The target was the META domain-containing protein from Fibrisoma montanum.

Target sequence: MAMKLNLYIVMKTLFVPVRSRSRLINRLAYSLTALLVAGMLWACNKNDTVAPSSVDTVALKNMRASFNALEGEWLLTNFRRTPLTPDLQNKATLILTKKAEDALQIGGRSFVNWYGGSFRLDETKGLVVSTEPIISTLMAGTPEQMDAESRHVNGLEQITYFELTADNQLNLYLGDRNDPATEVIICTKK

Starting minibinder sequence: MKEIKVREYGNVIAVEVDGKPVMIVRKTKLGIYEIFVFTDDGVDFYEKPADEPLDILDYLKDFLK

Here is the predicted structure of the unmutated complex.
């Protein structure tokens, strides 16, 4: 019979079934966005008979196809330059959900904290965190966990290139992909 | 009996149920509430205009049962 409700801050809203609306909006926005993007790409080709545009167009098409394949749940397996200890490998998650044609909702559990944000596809930079930074909860962990989490979450904001391999490995490059010193977040499909 | 703790810092509201983080709300610079709900299955995401009232309890029903 003891009922205890500890509320520090409550915001009130009109009743809105937000979870269902969010998913419906994503489906409708995806469909409308696809139609508009296809029209725009078709309309732009008149001046693209000048040589370098065809190479850029092929690269963008391949990147977009890879972007469309990112949806799903990934495990952070390792970092290329600063490896995780074995007990931290494959513990953090990266969950990618299609939000729109050029946008993914991101989230998951890092090593200690939950986090959320979104990526967008940028035709020059590849995968870029949206205008708002990634946000996380504020629990404390061991120094090793906090260091790994900082590298993971800050690394997600520094992506300049992504690569989806044939073996369902996702490589997130945190700098020039041709530089062997560039850090890479290595993810494996769950 | 479930214990809800709500903490606000800056443009962010963090919500815990029985000590477990379940939700973050962020008001973006574009005037949108971004709502992240952390479930056993993943992360649910919602958006709504920040000029509308927001009741966090609407998103917590599954955690309070």

All structures and binding outcomes described here were computed, not measured.

The first round made the mutation p.Gly42Asp in the binder's fifth strand, where glycine had only grazed the target's Ile95. Predicted affinity rose, and this design became the parent, the one on which further mutations were made. The aspartate lay near the target's Glu73, a pairing of like charges that was unlikely to help. The benefit may have come from the accompanying shift in pose: binder Glu34 gained a salt bridge to target Lys99, and binder Ile24 exchanged target Thr137 for Tyr115.

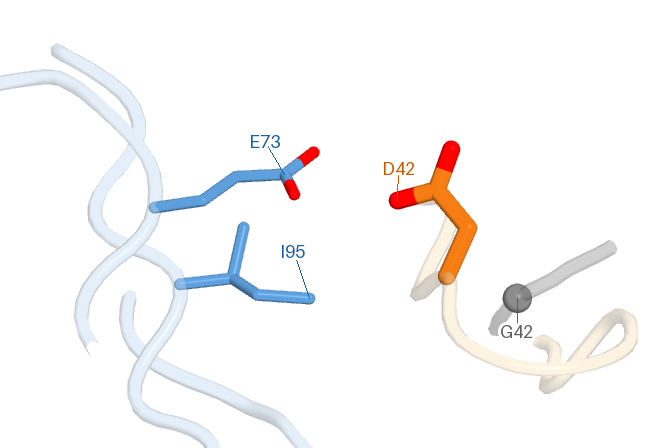
The site of p.Gly42Asp, with the old residue in gray, the new one in orange, and the target's Glu73 and Ile95 in blue. Each close-up shows one of several predicted models, with close polar atoms joined by dashes; the discussion ignores those that don't recur across predictions.

Round two tested p.Leu54Thr at a binder loop position with no steady target contact. Predicted affinity fell, so leucine stayed. Threonine made no lasting contact either, but the pose moved and binder Ile24 lost target Tyr115. The smaller, more polar side chain may have supported the binder's own fold less well.

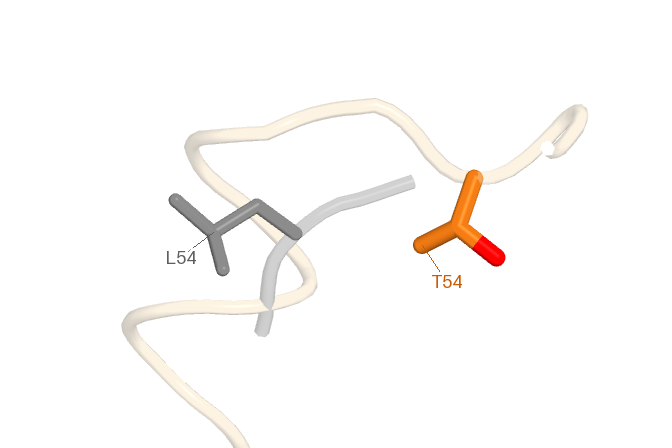
The p.Leu54Thr site, with the old binder laid onto the new pose and no target residue close enough to draw.

In round three, p.Glu8Gly removed a first-strand side chain that had no stable partner in the parent complex. The mutation lowered predicted affinity and was dropped. Glycine brushed target Val10, while binder Ile24 slipped from target Tyr115 back to Thr137. Glycine's flexibility generally suits strands poorly, which may have been the cost here.

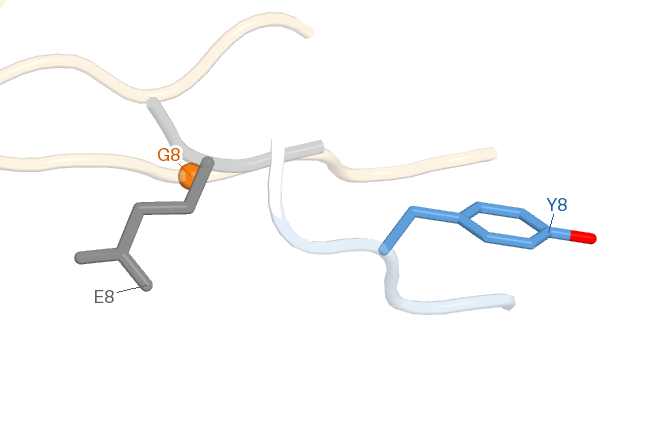
The p.Glu8Gly site near target Tyr8, with the old binder superimposed on the new pose.

Next came p.Tyr9His. The binder's tyrosine had packed against target Leu138 and hydrogen-bonded to the backbone of target Ser136. Predicted affinity held about level, and the parent was retained. Histidine kept neither interaction, and binder Ile24 again traded target Tyr115 for Thr137. Tyrosine's two contacts therefore appeared dispensable.

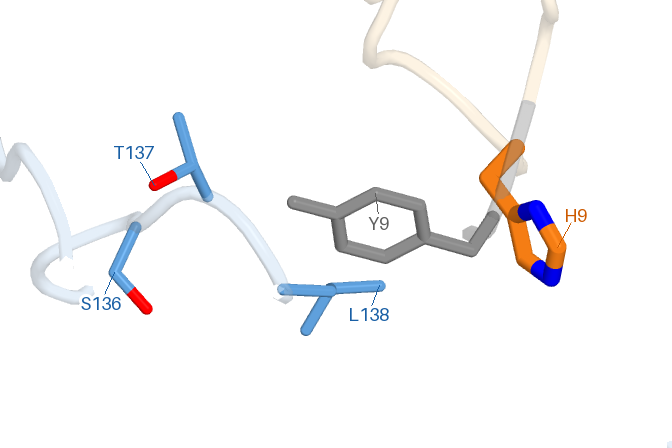
A view of p.Tyr9His with target Ser136, Thr137 and Leu138.

Round five tried p.Tyr9Phe, removing only the hydroxyl from the tyrosine that had touched target Ser136 and Leu138. Predicted affinity fell, and tyrosine remained. Phenylalanine barely reached Leu138, binder Ile24 made the same trade as before, and binder Glu34 lost its salt bridge to target Lys99. Since histidine had been tolerated without the Ser136 hydrogen bond, the broken salt bridge or a preference for a polar ring seemed a likelier explanation than the loss of that bond.

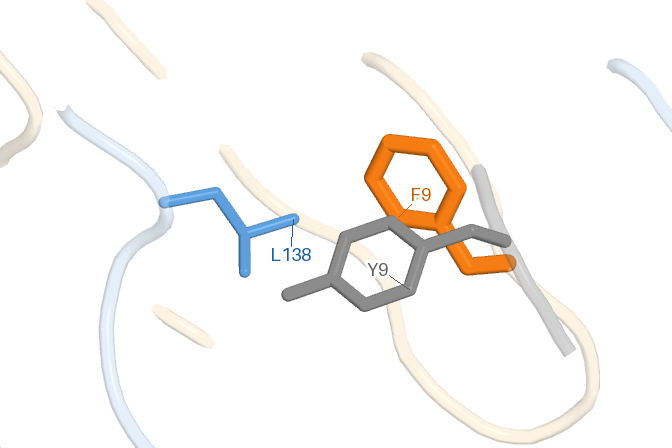
The p.Tyr9Phe site beside target Leu138, with the old binder overlaid on the new pose.

Round six introduced p.Arg26Lys in the third strand. The binder's arginine had rested against target Glu132 and Ile135 and donated a hydrogen bond to the backbone of target Pro133. Predicted affinity fell sharply, and the mutation was discarded. The complex could not be modelled with confidence, so no contacts could be assigned to lysine. Positive charge alone was evidently insufficient; the site probably depended on the reach and hydrogen-bonding geometry of arginine's flat guanidinium group.

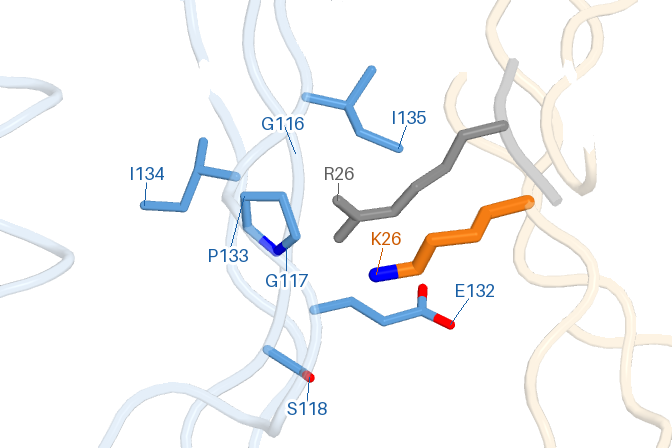
A close-up of p.Arg26Lys with target Gly116 to Ser118 and Glu132 to Ile135.

The mutation in round seven, p.Tyr59His, altered a binder helix residue that made no consistent target contact. A fall in predicted affinity left the parent in place. Histidine also lacked a partner, but in the shifted pose binder Val12 lost target Ile135 and binder Ile24 moved from target Tyr115 to Thr137. The effect was probably indirect, perhaps through packing of the helix against the binder's sheet.

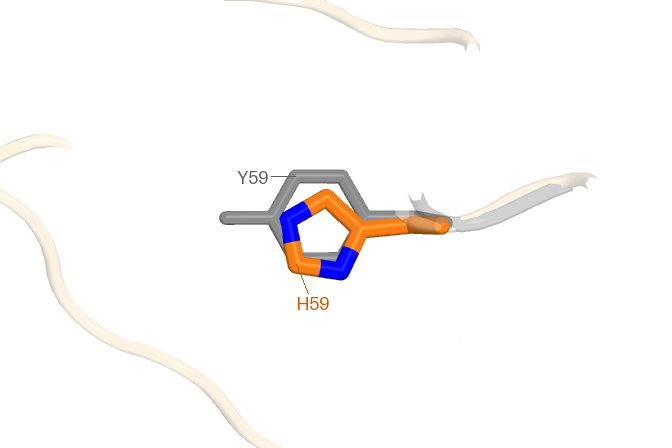
The p.Tyr59His site, with the old binder laid onto the new pose and no target residue within drawing range.

Round eight made p.Ile24Leu in the third strand, where the binder's isoleucine had packed against target Tyr115, Ile135 and Ser136. Predicted affinity rose substantially, and the design became the new parent. Leucine kept Ile135 and Ser136 and touched Thr137 in place of Tyr115. Isoleucine had made that same exchange in earlier rounds without benefit, so the change of partners did not explain the gain. Leucine branches one carbon farther from the backbone, and that shape may have fitted this loop more closely.

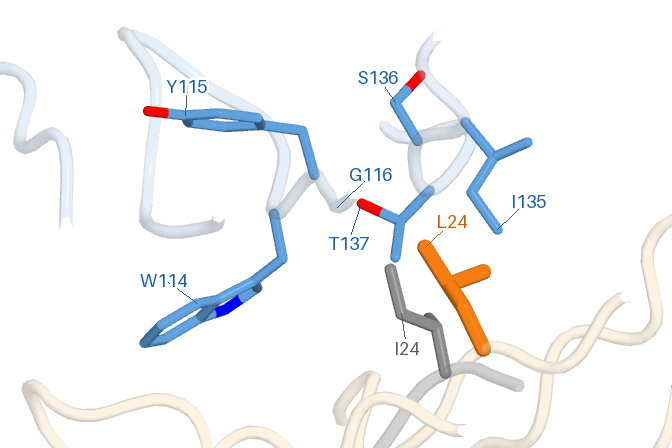
A view of p.Ile24Leu with target Trp114 to Gly116 and Ile135 to Thr137.

In round nine, p.Thr39Ser took a methyl group from a fourth-strand binder residue that had lightly touched target Trp114. Predicted affinity was essentially unchanged, and threonine was kept. The pose shifted and serine had no steady contact, suggesting that the light touch had contributed little.

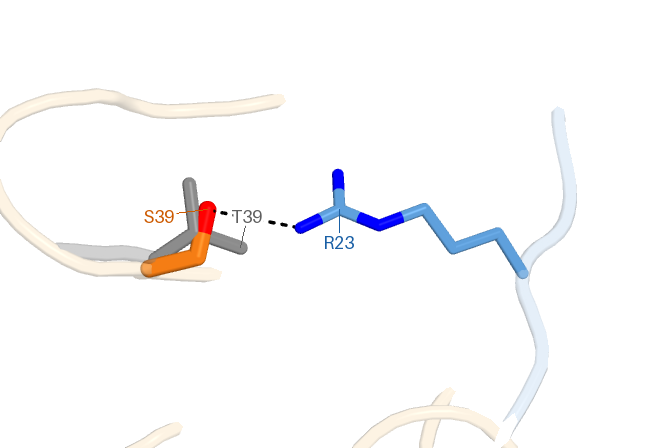
The p.Thr39Ser site near target Arg23, with the old binder superimposed on the new pose.

Round ten tested p.Ile56Leu at a binder helix position without a regular target partner. Predicted affinity stayed much the same, as did the choice of parent. Leucine also formed no lasting contact, although the pose moved. Either hydrophobic isomer apparently served here.

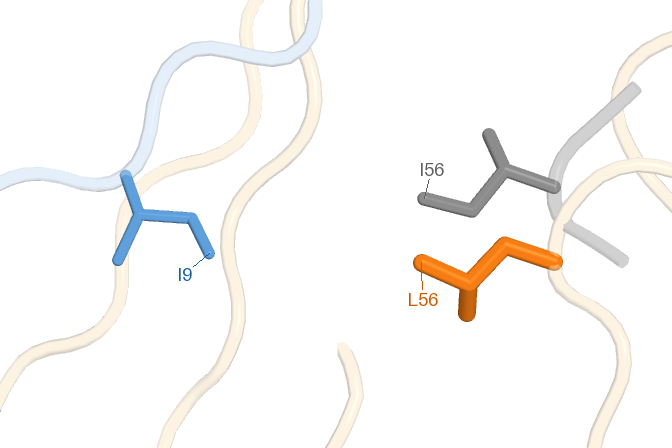
A close-up of p.Ile56Leu with target Ile9.

With p.Asp44Glu, round eleven lengthened an acidic side chain in the binder's fifth strand that had no stable target contact. There was no appreciable change in predicted affinity, and aspartate stayed. Despite a shift in pose, glutamate found no partner, so the extra reach probably had nothing to act on.

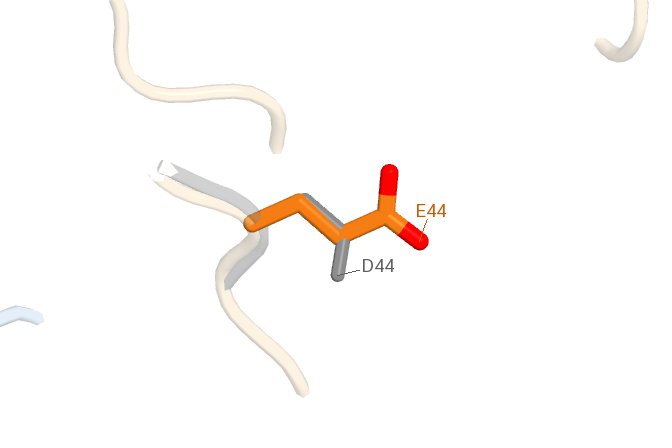
The p.Asp44Glu site, with the old binder overlaid on the new pose and no target residue near enough to show.

Round twelve introduced p.Ala14His in the binder's second strand, where alanine had made no steady contact with the target. Predicted affinity rose, and histidine was carried forward in a new parent. Its ring packed against target Leu138. As the pose adjusted, binder Phe38 gained target Thr137, while binder Tyr9 lost its hydrogen bond to target Ser136. The larger side chain probably covered hydrophobic surface that alanine could not reach.

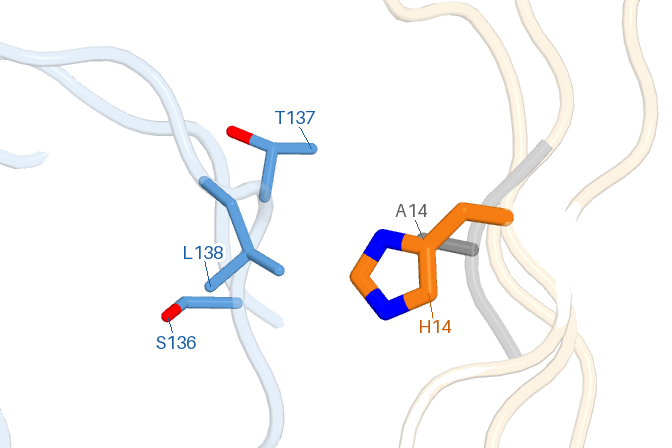
A view of p.Ala14His with target Ser136, Thr137 and Leu138.

Round thirteen made p.Phe36Arg in the fourth strand. The binder's phenyl ring had lain against target Gly116, Gly117 and Ile135. Predicted affinity fell steeply, and phenylalanine was retained. Arginine still touched Gly116 and formed hydrogen bonds to target Gln105 and the backbones of target Ile106 and Gly117. However, it lost Ile135, and in the altered pose binder Phe38 lost target Tyr115. Glycines leave a flat surface suited to an aromatic ring, and the new bonds probably could not repay the lost packing and the cost of stripping water from a charge.

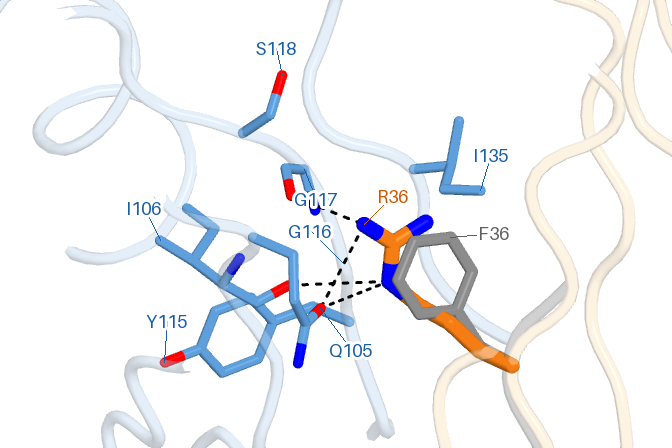
The p.Phe36Arg site with target Gln105, Ile106, Tyr115 to Ser118 and Ile135, the old binder laid onto the new pose.

In round fourteen, p.Asp55Glu changed a binder loop residue with no consistent target partner. Predicted affinity neither rose nor fell appreciably, and the mutation was set aside. Glutamate preserved the charge and made no steady contact, which probably explained its neutrality.

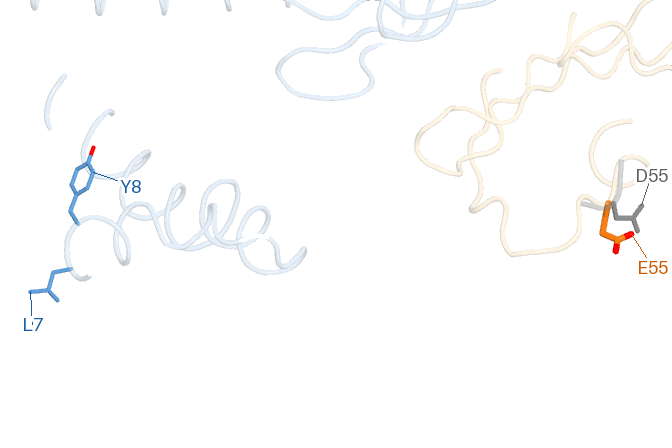
A close-up of p.Asp55Glu with target Leu7 and Tyr8.

Round fifteen tried p.Phe45Asp, replacing a fifth-strand binder ring that had packed against target Gln105. The result was a large fall in predicted affinity, so the parent stood. Aspartate made no lasting contact, the pose moved, and binder Glu47 lost its salt bridge to target Lys99. A short, charged side chain probably could not replace the ring's broad surface, which may also have held the neighboring salt bridge in position.

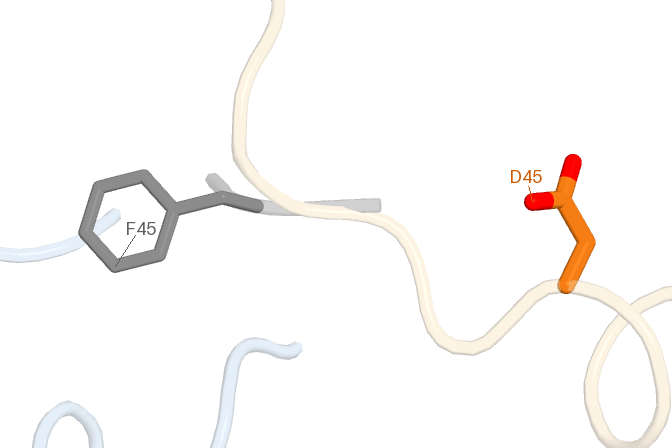
The p.Phe45Asp site, with the old binder superimposed on the new pose and no target residue close enough to draw.

Round sixteen applied p.His14Ser to the binder residue that had packed against target Leu138. Predicted affinity fell, and histidine stayed. Serine only skimmed target Thr137; binder Phe38 lost that same threonine, and binder Tyr9 recovered its hydrogen bond to target Ser136. This largely reversed round twelve and supported the inference that position 14 needed enough bulk to reach Leu138, which both alanine and serine lacked.

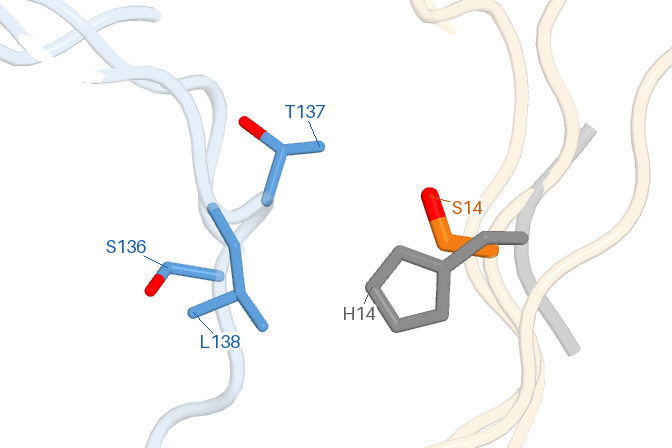
A view of p.His14Ser with target Ser136, Thr137 and Leu138.

In round seventeen, p.Lys2Val replaced a residue near the binder's N-terminus that had no steady target contact. Predicted affinity remained comparable, and lysine was kept. The pose shifted, but valine found no partner either, suggesting that charge here mattered little.

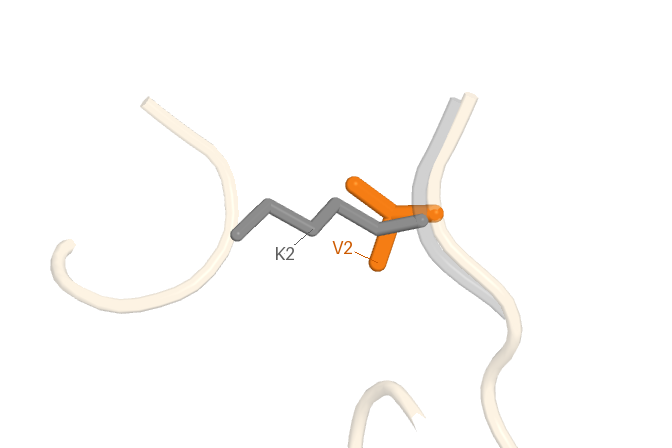
The p.Lys2Val site, with the old binder overlaid on the new pose and no target residue nearby to show.

Round eighteen tested p.Lys27Asn at a third-strand binder position without a stable target partner. With predicted affinity about even, the parent was retained. Asparagine made no lasting contact in the shifted pose. Strand side chains alternate in direction, so this one probably faced away from the surface engaged by binder Arg26 and Thr28.

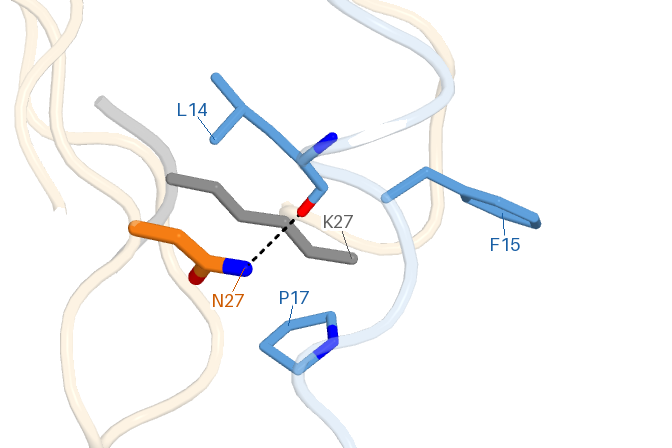
A close-up of p.Lys27Asn with target Leu14, Phe15 and Pro17.

The best design overall was the parent established in round twelve, carrying p.Ala14His, p.Ile24Leu and p.Gly42Asp. Its predicted affinity was far above that of the starting design, and its interface was modelled with confidence.

Final sequence: MKEIKVREYGNVIHVEVDGKPVMLVRKTKLGIYEIFVFTDDDVDFYEKPADEPLDILDYLKDFLK

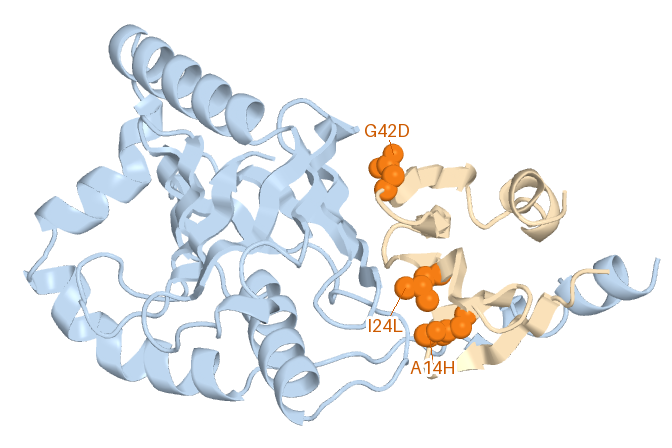
The whole final complex, with the target in pale blue, the binder in pale orange, and side chains differing from the start as orange spheres.

Taken together, the predictions favored a binder whose sheet covered both the target's loop from Glu132 to Met139 and its neighboring strands. Along the loop, they favored arginine at binder position 26 for the Pro133 backbone, leucine at 24 against Ile135 to Thr137, and a sizeable side chain such as histidine at 14 against Leu138. Binder position 9 accepted tyrosine or histidine more readily than phenylalanine.

Over the target's strands, the predictions favored phenylalanine at binder position 36 on Gly116 and Gly117, and at 45 against Gln105. Binder Phe38 on target Trp114, Tyr115 and Thr137, and the salt bridges from binder Glu34 and Glu47 to target Lys99, also belonged to the final interface, though those binder residues were never mutated. Aspartate was preferred to glycine at binder position 42, apparently for an indirect reason.

The changes most strongly disfavored were lysine at binder position 26 and charged replacements for the rings at 36 and 45, even when these added hydrogen bonds. Small side chains at 14 were also best avoided, as were glycine at 8, threonine at 54 and histidine at 59, where predicted affinity fell although the original residues had no steady contact with the target.